The binder covers a surface of the phage portal protein from Desulfosporosinus sp. BRH_c37 where a long loop runs beside a set of strands. Hydrophobic side chains lie there among lysines, arginines and glutamines. All structures here are modelled, and every effect on binding is a prediction drawn from them, not a measurement.

Target sequence, possibly a single domain: MSIDTISIDLSTIWYILEEGLDERESVPMRIAIEAEVESFLSEVFSILNKFPKGLYIPRRTNSEDKTLNFQIKTGLNHHLIREELLSLTISNYSYTDRDRDLKRKGELWLFGKLLNPPLIDEITEVYIKLKIQQGRVICLLSFHPSEYDVRYPYAGD

Starting minibinder, 66 residues: SRYRERFRGLSQEELREEFLRYLEENRGKISEEQYQFLLIILDEFSDEAIDIYHLFEIGDEYIEEN

Modelled complex:
């Protein structure tokens, strides 16, 4: 009955029909080509270098803030996280997704990275979710331990 | 933070209005880049409850830097 409830389902169905994907395997995500990932990372680096405080790490009031919890546990601060983002390569790339949780234009860019001692106490695979807003702000939507294995389509074996 | 006590009981919408007032009152004390950064954040998270008191803290840091 609800058209608003169906909107995500219609989007998924449309994607399936356009791409020829099986409904059972359909997900609202894609794997960007290497050139796209390189372009995205180049833009991230440009913003971070041009606007020294162009990185925003949200603090949430109505839900668990996994990134804040991780920062508290490890001592990672804004500067250290910025440096980790500047070190990202295409080998860290995982996938690109629609912003389902935020009802916003633009795409979410997902990366994974192993952090090692002495930066943190134990080796941790960190899940990184980024969005560029208006060419000026890097919104770091997630920077916390992955809950599932992260796939890396462009990592060399 | 002094803002939590000052604005106790305000809704998220009311608190956003107070932050916008704060930005305009301090317009001459922060750079255009700093001002636009905070406005972009408010726009991006207009549907979502973020910690506005954290934005006041960022604004105060900007004022101290300048």
């Amino acid at each position: 009955m609800s058209i608003d409830t169906i909107s995500i389902d219609l989007s998924t169905i449309w994607y399936i029909l356009e791409e020829g994907l099986d409904e059972r395997e359909s997900v609202p995500m894609r794997i960007a080509i290497e050139a796209e990932v390189e372009s995205f990372l180049s833009e991230v680096f440009s913003i971070l270098n041009k606007f020294p405080k162009g990185l925003y790490i949200p603090r949430r009031t109505n839900s668990e803030d996994k990134t804040l919890n991780f920062q508290i546990k490890t001592g990672l601060n804004h500067h250290l996280i910025r440096e980790e983002l500047l070190s990202l390569t295409i080998s860290n790339y995982s996938y690109t997704d629609r912003d389902r949780d935020l009802k916003r234009k633009g795409e979410l860019w997902l990366f994974g990275k192993l952090l090692n001692p002495p930066l943190i106490d134990e080796i941790t695979e960190v899940y990184i979710k980024l969005k560029i807003q208006q060419g000026r702000v890097i919104c770091l939507l997630s920077f916390h331990p992955s809950e599932y294995d992260v796939r890396y389509p462009y990592a060399g074996d | 933070s002094r803002y939590r006590e000052r604005f106790r009981g305000l809704s998220q919408e009311e608190l956003r209005e107070e932050f916008l007032r704060y930005l305009e009152e301090n317009r001459g004390k922060i750079s255009e880049e700093q001002y636009q950064f905070l406005l972009i954040i408010l726009d991006e998270f207009s549907d979502e409850a973020i910690d506005i008191y954290h934005l006041f803290e960022i604004g105060d840091e900007y004022i101290e830097e300048n």

Initially, the binder's third helix lies across target Tyr56, Val137 and the segment from Gln133 to Arg136. The following binder loop reaches target Arg60 and Arg104, and the fourth helix meets target Lys53 and Arg59. Each candidate adds binder mutations to the reference, which is the best design so far, and is compared with it.

## Candidate 1: Q34E+Q36I

The Q34E+Q36I variant's affinity for the target is estimated to be higher than that of the starting design. In helix 3, Gln34 has no lasting contact, whereas the negatively charged Glu34 forms a salt bridge with target Lys53. Ile36, like the glutamine before it, only grazes target Arg136. The added charge pairing may help, although neither mutation is tested alone. Both enter the reference.

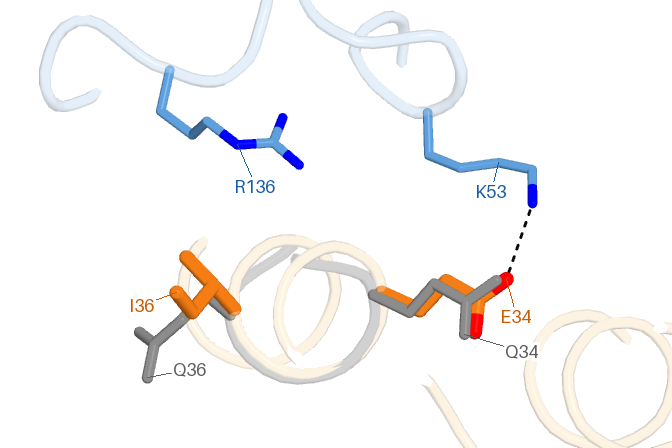
Close-up of Q34E+Q36I, with old side chains in gray, new ones in orange, and target Lys53 and Arg136 in blue. Only one of the repeated predictions is pictured each time, with dashes for its possible hydrogen bonds; the text follows the consensus of the predictions, so the two can differ.

## Candidate 2: I40V+D47Q

I40V+D47Q likely disfavors complex formation strongly. In the reference, helix 3 residue Ile40 rests against target Gln133, Gln134, Arg136 and Val137, while loop residue Asp47 pairs with target Arg104, though near the like-charged target Asp101. The variant cannot be placed reliably on the target. Either the shorter hydrophobic side chain or the lost charge could be responsible, and neither is kept.

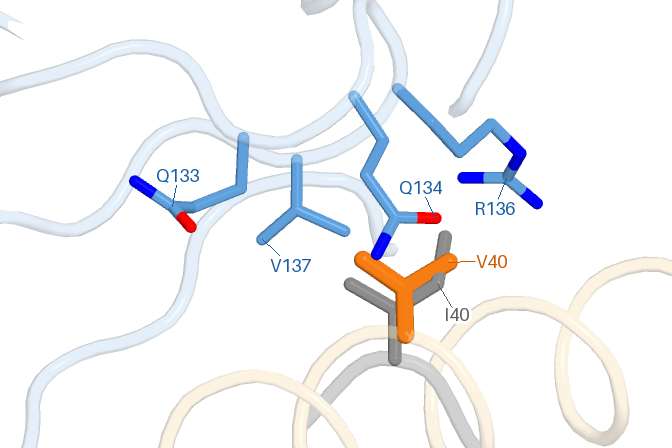
Close-up of I40V with target Gln133, Gln134, Arg136 and Val137.

## Candidate 3: E33D+A49P

For E33D+A49P, predicted binding to the target is higher. The shorter Asp33 in helix 3 keeps a backbone hydrogen bond to target Arg136 but gives up that salt bridge and the contacts with target Phe51 and Lys53. Pro49 adds a backbone-to-backbone hydrogen bond with target Thr61 and may stiffen the binder loop. The individual contributions are unresolved. Both mutations are carried forward, even though binder Glu34 loses its salt bridge.

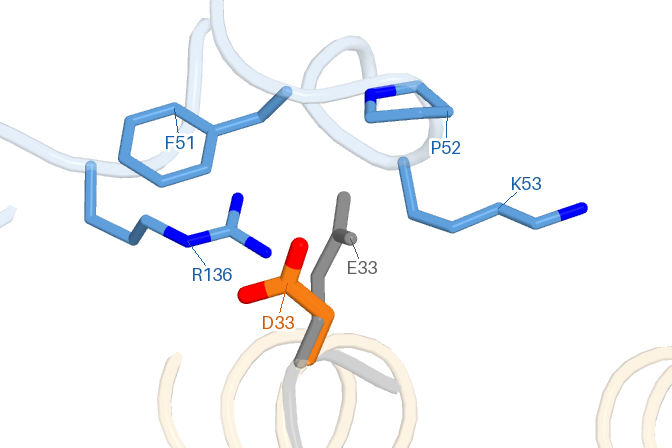
Close-up of E33D with target Phe51, Pro52, Lys53 and Arg136.

## Candidate 4: I40K+Y62L

Variant I40K+Y62L is predicted to behave as a severely compromised binder. Lys40 keeps the neighbors of Ile40 and hydrogen-bonds to target Gln134, but brings a positive charge near target Arg136 and the hydrophobic Val137. In helix 4, Leu62 still touches target Lys53, without an aromatic ring. Either change could be costly, and both are dropped.

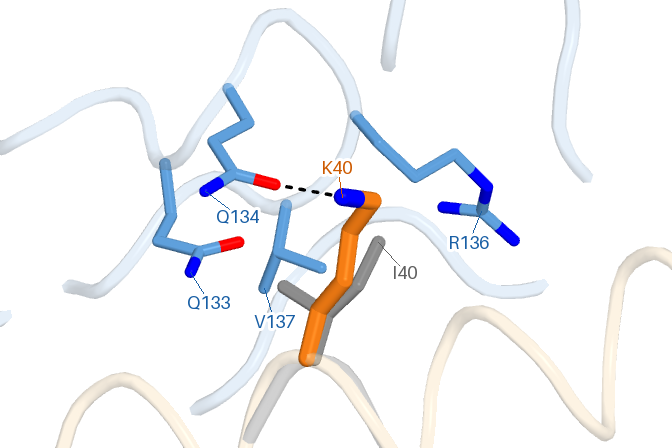
Close-up of I40K with target Gln133, Gln134, Arg136 and Val137.

## Candidate 5: R4E+H54E

The binder with R4E+H54E is expected to bind less avidly than the reference. Position 4, in helix 1, makes no stable target contact with either residue. In helix 4, Glu54 lies against target Arg59 as histidine does, but forms no salt bridge, and binder Asp51 loses touch with that arginine. The reference stands.

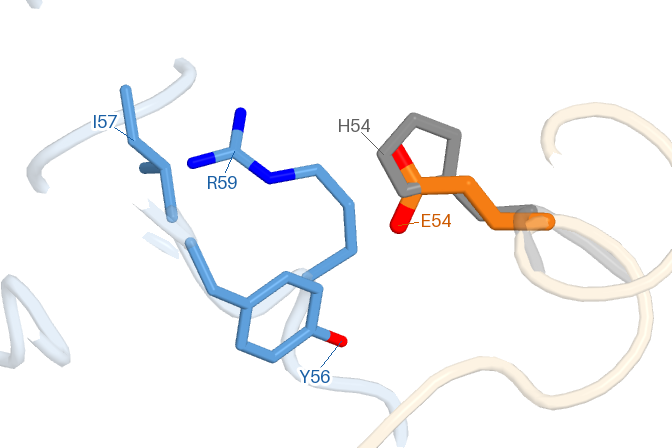
Close-up of H54E with target Tyr56, Ile57 and Arg59.

## Candidate 6: K29R

For binding to the target, K29R is predicted to be neutral. The exchange preserves a positive charge in helix 2, where neither side chain engages the target persistently. Lys29 is retained.

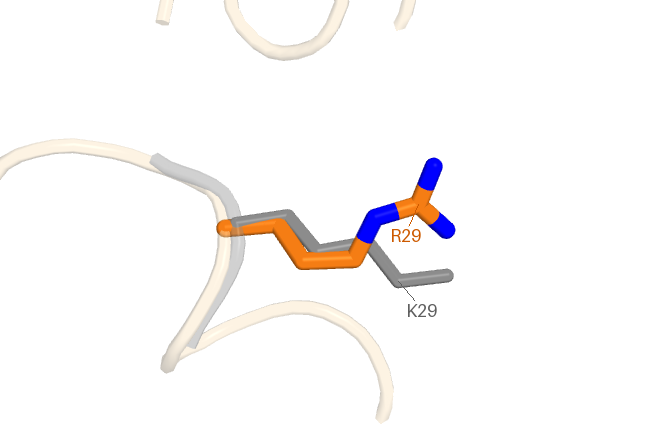
Close-up of K29R, with no target residue near enough to be drawn.

## Candidate 7: F37W

The F37W variant's affinity is estimated to be far lower than that of the reference. Phe37, in helix 3, fits against the target loop from Lys53 to Tyr56 and against Val137. Tryptophan keeps only Lys53 and Val137, and binder Asp33 and Asp43 lose hydrogen bonds to target Arg136 and Gln134, respectively. The double ring appears too bulky for this site, and Phe37 stays.

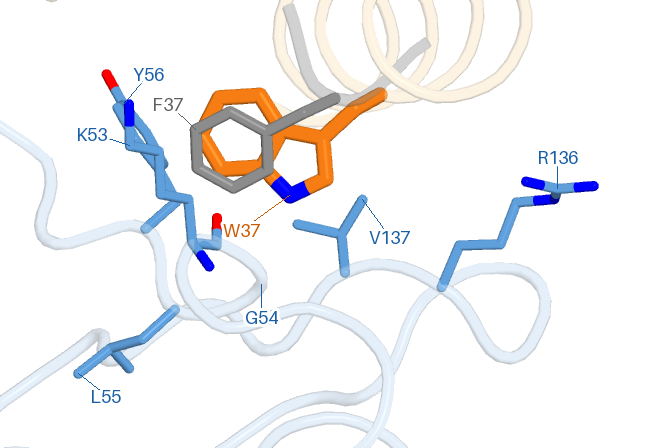
Close-up of F37W with target Lys53, Gly54, Leu55, Tyr56, Arg136 and Val137.

## Candidate 8: F7Y+Y53F

F7Y+Y53F likely leaves complex formation unaffected. The pair adds a hydroxyl in helix 1 and removes one in helix 4, at positions without sustained target contact before or after. Neither mutation is adopted.

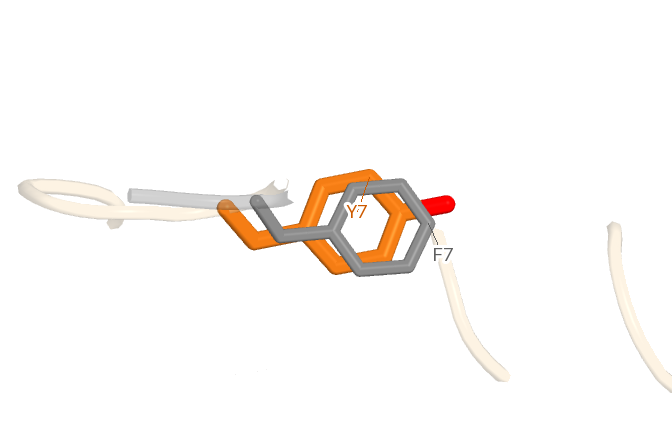
Close-up of F7Y, with no target residue within drawing range.

## Candidate 9: E64A

For E64A, computed binding to the target is lower. Neither glutamate nor alanine holds a contact at this helix 4 position, so direct interactions do not explain the result. Elsewhere, binder Glu44 loses its salt bridge with target Lys131. The effect may be indirect, or may reflect reduced negative charge opposite a basic surface. Glu64 remains.

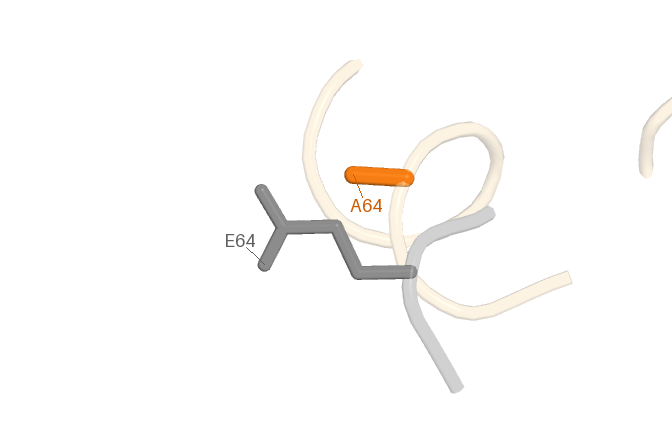
Close-up of E64A, with no target residue close enough to show.

## Candidate 10: F7Y

Variant F7Y is modelled as a binder equivalent to the reference. On its own, the added hydroxyl in helix 1 creates no lasting target contact, consistent with its tolerance alongside Y53F. The reference is unchanged.

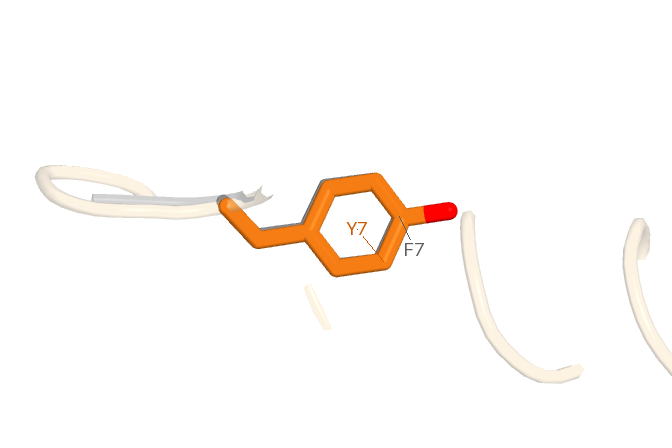
Close-up of F7Y, with no target residue near enough to appear.

## Candidate 11: H54E

The binder with H54E alone is expected to bind much less avidly than the reference. Glu54 again touches target Arg59 without forming a salt bridge, and binder Asp51 again loses that contact. A flat ring may suit the arginine better than another carboxylate near binder Asp51 and Glu57. H54E is sufficient for a predicted loss and is discarded.

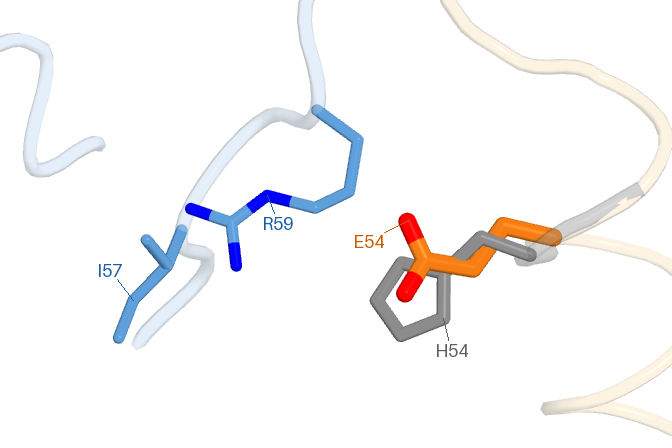
Close-up of H54E with target Ile57 and Arg59.

## Candidate 12: I41L+E44Q

For binding, I41L+E44Q is predicted to be highly detrimental. In the reference, helix 3 residue Ile41 contacts target Tyr56, and loop residue Glu44 forms salt bridges with target Arg104 and Lys131. The mutations reshape the first side chain and neutralize the second, and no dependable bound arrangement emerges. Their effects cannot be separated here, and neither is kept.

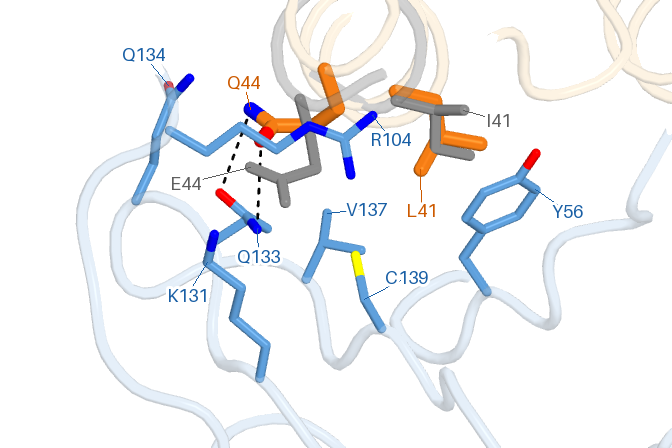
Close-up of I41L+E44Q with target Tyr56, Arg104, Lys131, Gln133 and Val137.

## Candidate 13: F45D

The F45D variant's affinity is estimated to be higher than that of the reference. Loop residue Phe45 lies against target Tyr56, Pro58, Cys139 and Leu141, whereas aspartate makes no persistent contact. Its binder neighbors gain interactions instead: Glu44 reaches target Cys139, Ser46 hydrogen-bonds to target Lys131, and Asp47 meets target Arg60. Removing the ring may let the loop settle differently, and the added negative charge may suit the basic surroundings. F45D joins the reference.

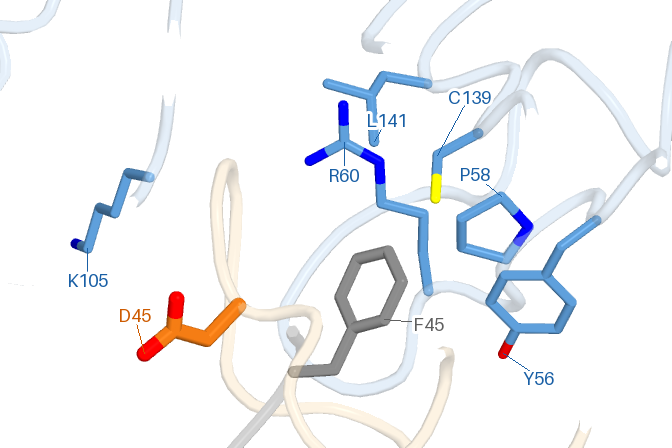
Close-up of F45D with target Tyr56, Pro58, Arg60, Cys139 and Leu141.

## Candidate 14: E44Q

E44Q likely disfavors complex formation. Glu44 pairs with target Lys131 and touches Cys139, but the neutral glutamine only brushes target Gln133. Nearby, binder Ser46 loses its hydrogen bond to target Lys131, and binder Asp47 its salt bridge with target Lys129. Despite some gains elsewhere, the charge appears to anchor this loop, and Glu44 is retained.

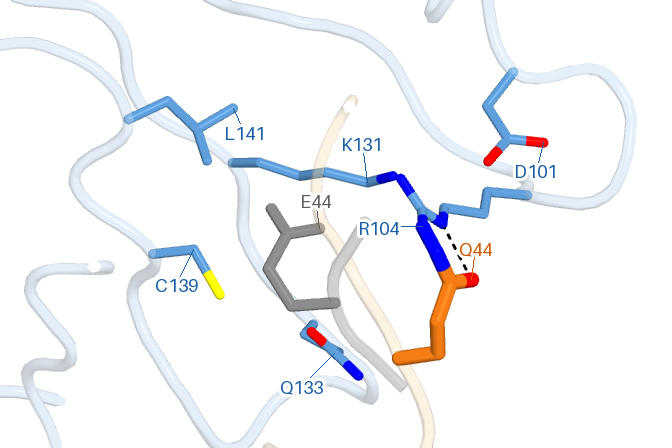
Close-up of E44Q with target Arg104, Lys131, Gln133 and Cys139.

## Candidate 15: Y62W

For Y62W, predicted binding is lower. Both rings lie against target Lys53 from helix 4, and binder Phe37 regains contact with target Gly54. The contacts do not account for the decline, and Tyr62 stays.

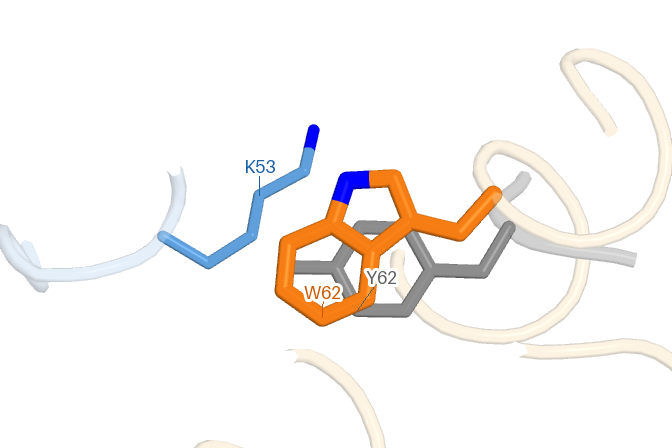
Close-up of Y62W with target Lys53.

## Candidate 16: G59A+Y62W

Variant G59A+Y62W is predicted to behave as a greatly compromised binder. Position 59, in helix 4, has no stable target contact either way, and Trp62 still meets target Lys53. The binder loop exchanges contacts, with Asp47 losing target Arg60 and Lys129 while Glu48 pairs with Arg60. The loss exceeds that from Y62W alone, suggesting that the added methyl group disturbs the binder's own packing. Both mutations are dropped.

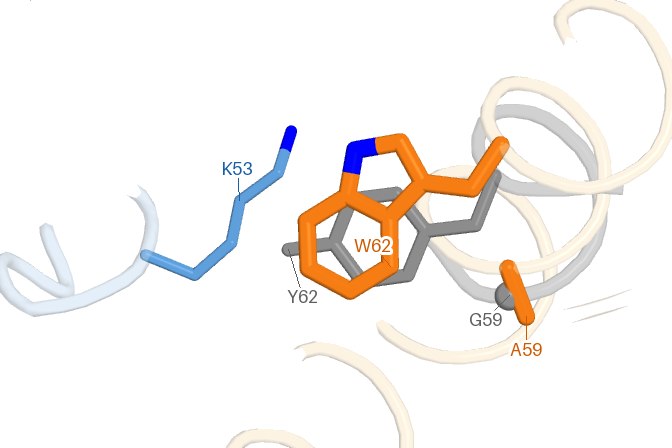
Close-up of G59A+Y62W with target Lys53.

## Candidate 17: F37Y+E65M

The binder with F37Y+E65M is expected to bind about as avidly as the reference. Tyr37 preserves the contacts with target Lys53, Leu55, Tyr56 and Val137 and adds a hydrogen bond to the Leu55 backbone. In helix 4, Met65 gives up a marginal contact with target Lys53. A single aromatic ring seems to fit at position 37 with or without a hydroxyl, but the pair is not adopted.

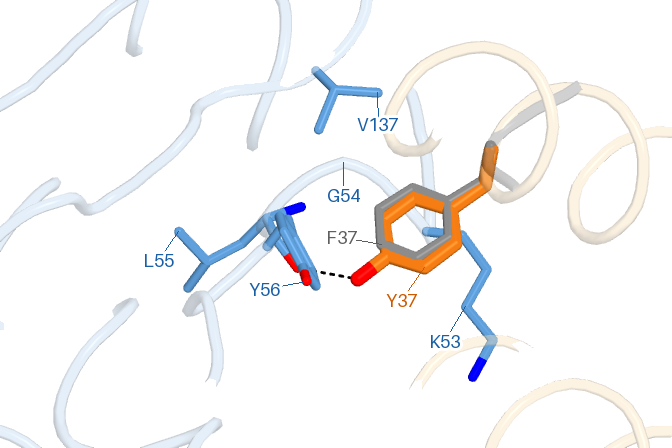
Close-up of F37Y with target Lys53, Gly54, Leu55, Tyr56 and Val137.

## Candidate 18: D33E+H54Y

For binding, D33E+H54Y is predicted to be neutral. Like Asp33 in the current reference, Glu33 forms a salt bridge with target Arg136, and it also reaches target Pro52 and Lys53. Tyr54 loses histidine's hydrogen bond to target Arg59 but stays against it and adds target Tyr56. This fits a preference for a ring at position 54, although the mutations could offset each other. Neither is kept.

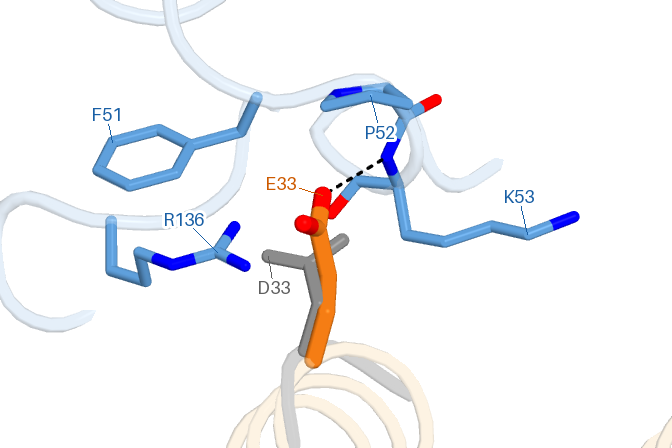
Close-up of D33E with target Phe51, Pro52, Lys53 and Arg136.

## Candidate 19: R4E

The R4E variant's affinity is estimated to be close to that of the reference. The charge reversal in helix 1 neither makes nor breaks a lasting target contact, which supports attributing the R4E+H54E loss to H54E. Arg4 is retained.

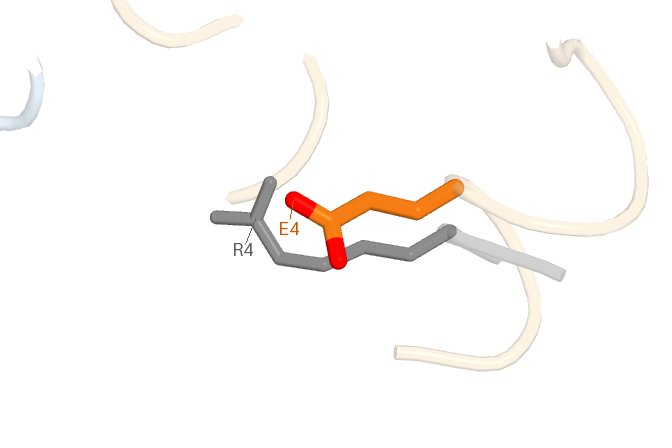
Close-up of R4E, with no target residue near enough to be shown.

## Overall best design

Candidate 13 is the best design, carrying E33D+Q34E+Q36I+F45D+A49P. Its predicted binding is far better than that of the start, and its interface is modelled with confidence.

Final sequence: SRYRERFRGLSQEELREEFLRYLEENRGKISEDEYIFLLIILDEDSDEPIDIYHLFEIGDEYIEEN

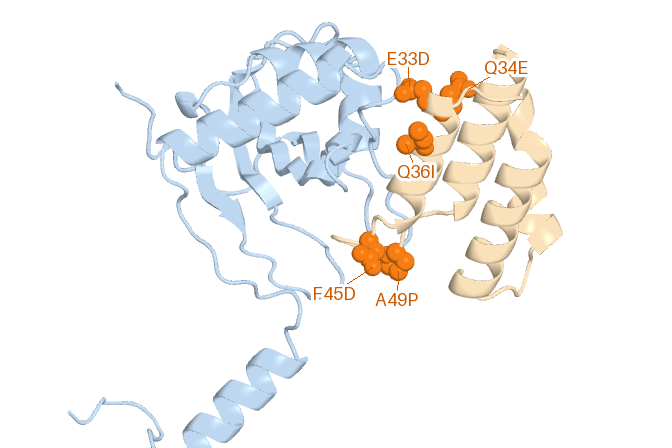
The final complex, with the target in pale blue, the binder in pale orange, and side chains that differ from the start as orange spheres.

## What the target wants from a binder

The predictions favor a hydrophobic center on helix 3, with phenylalanine or tyrosine at position 37 and isoleucines at 40 and 41, covering target Tyr56 and Val137. The evidence for the isoleucines comes only from paired mutations.

Around this center, the models favor acidic binder residues facing basic target residues: Asp33 or Glu33 with Arg136, Glu44 with Lys131, and Asp47 with Arg60 and Lys129. Of these, Glu44 has the most direct support. At position 45, aspartate is preferred to phenylalanine despite making no lasting contact itself. On helix 4, the predictions favor a ring at position 54 against target Arg59, and tyrosine at 62 against target Lys53.

They argue against tryptophan at 37 or 62, neutralizing Glu44, placing glutamate at 54, and replacing Glu64 with alanine. Alanine at 59 is also suspect. The substitutions tried in helices 1 and 2 offer no predicted gain.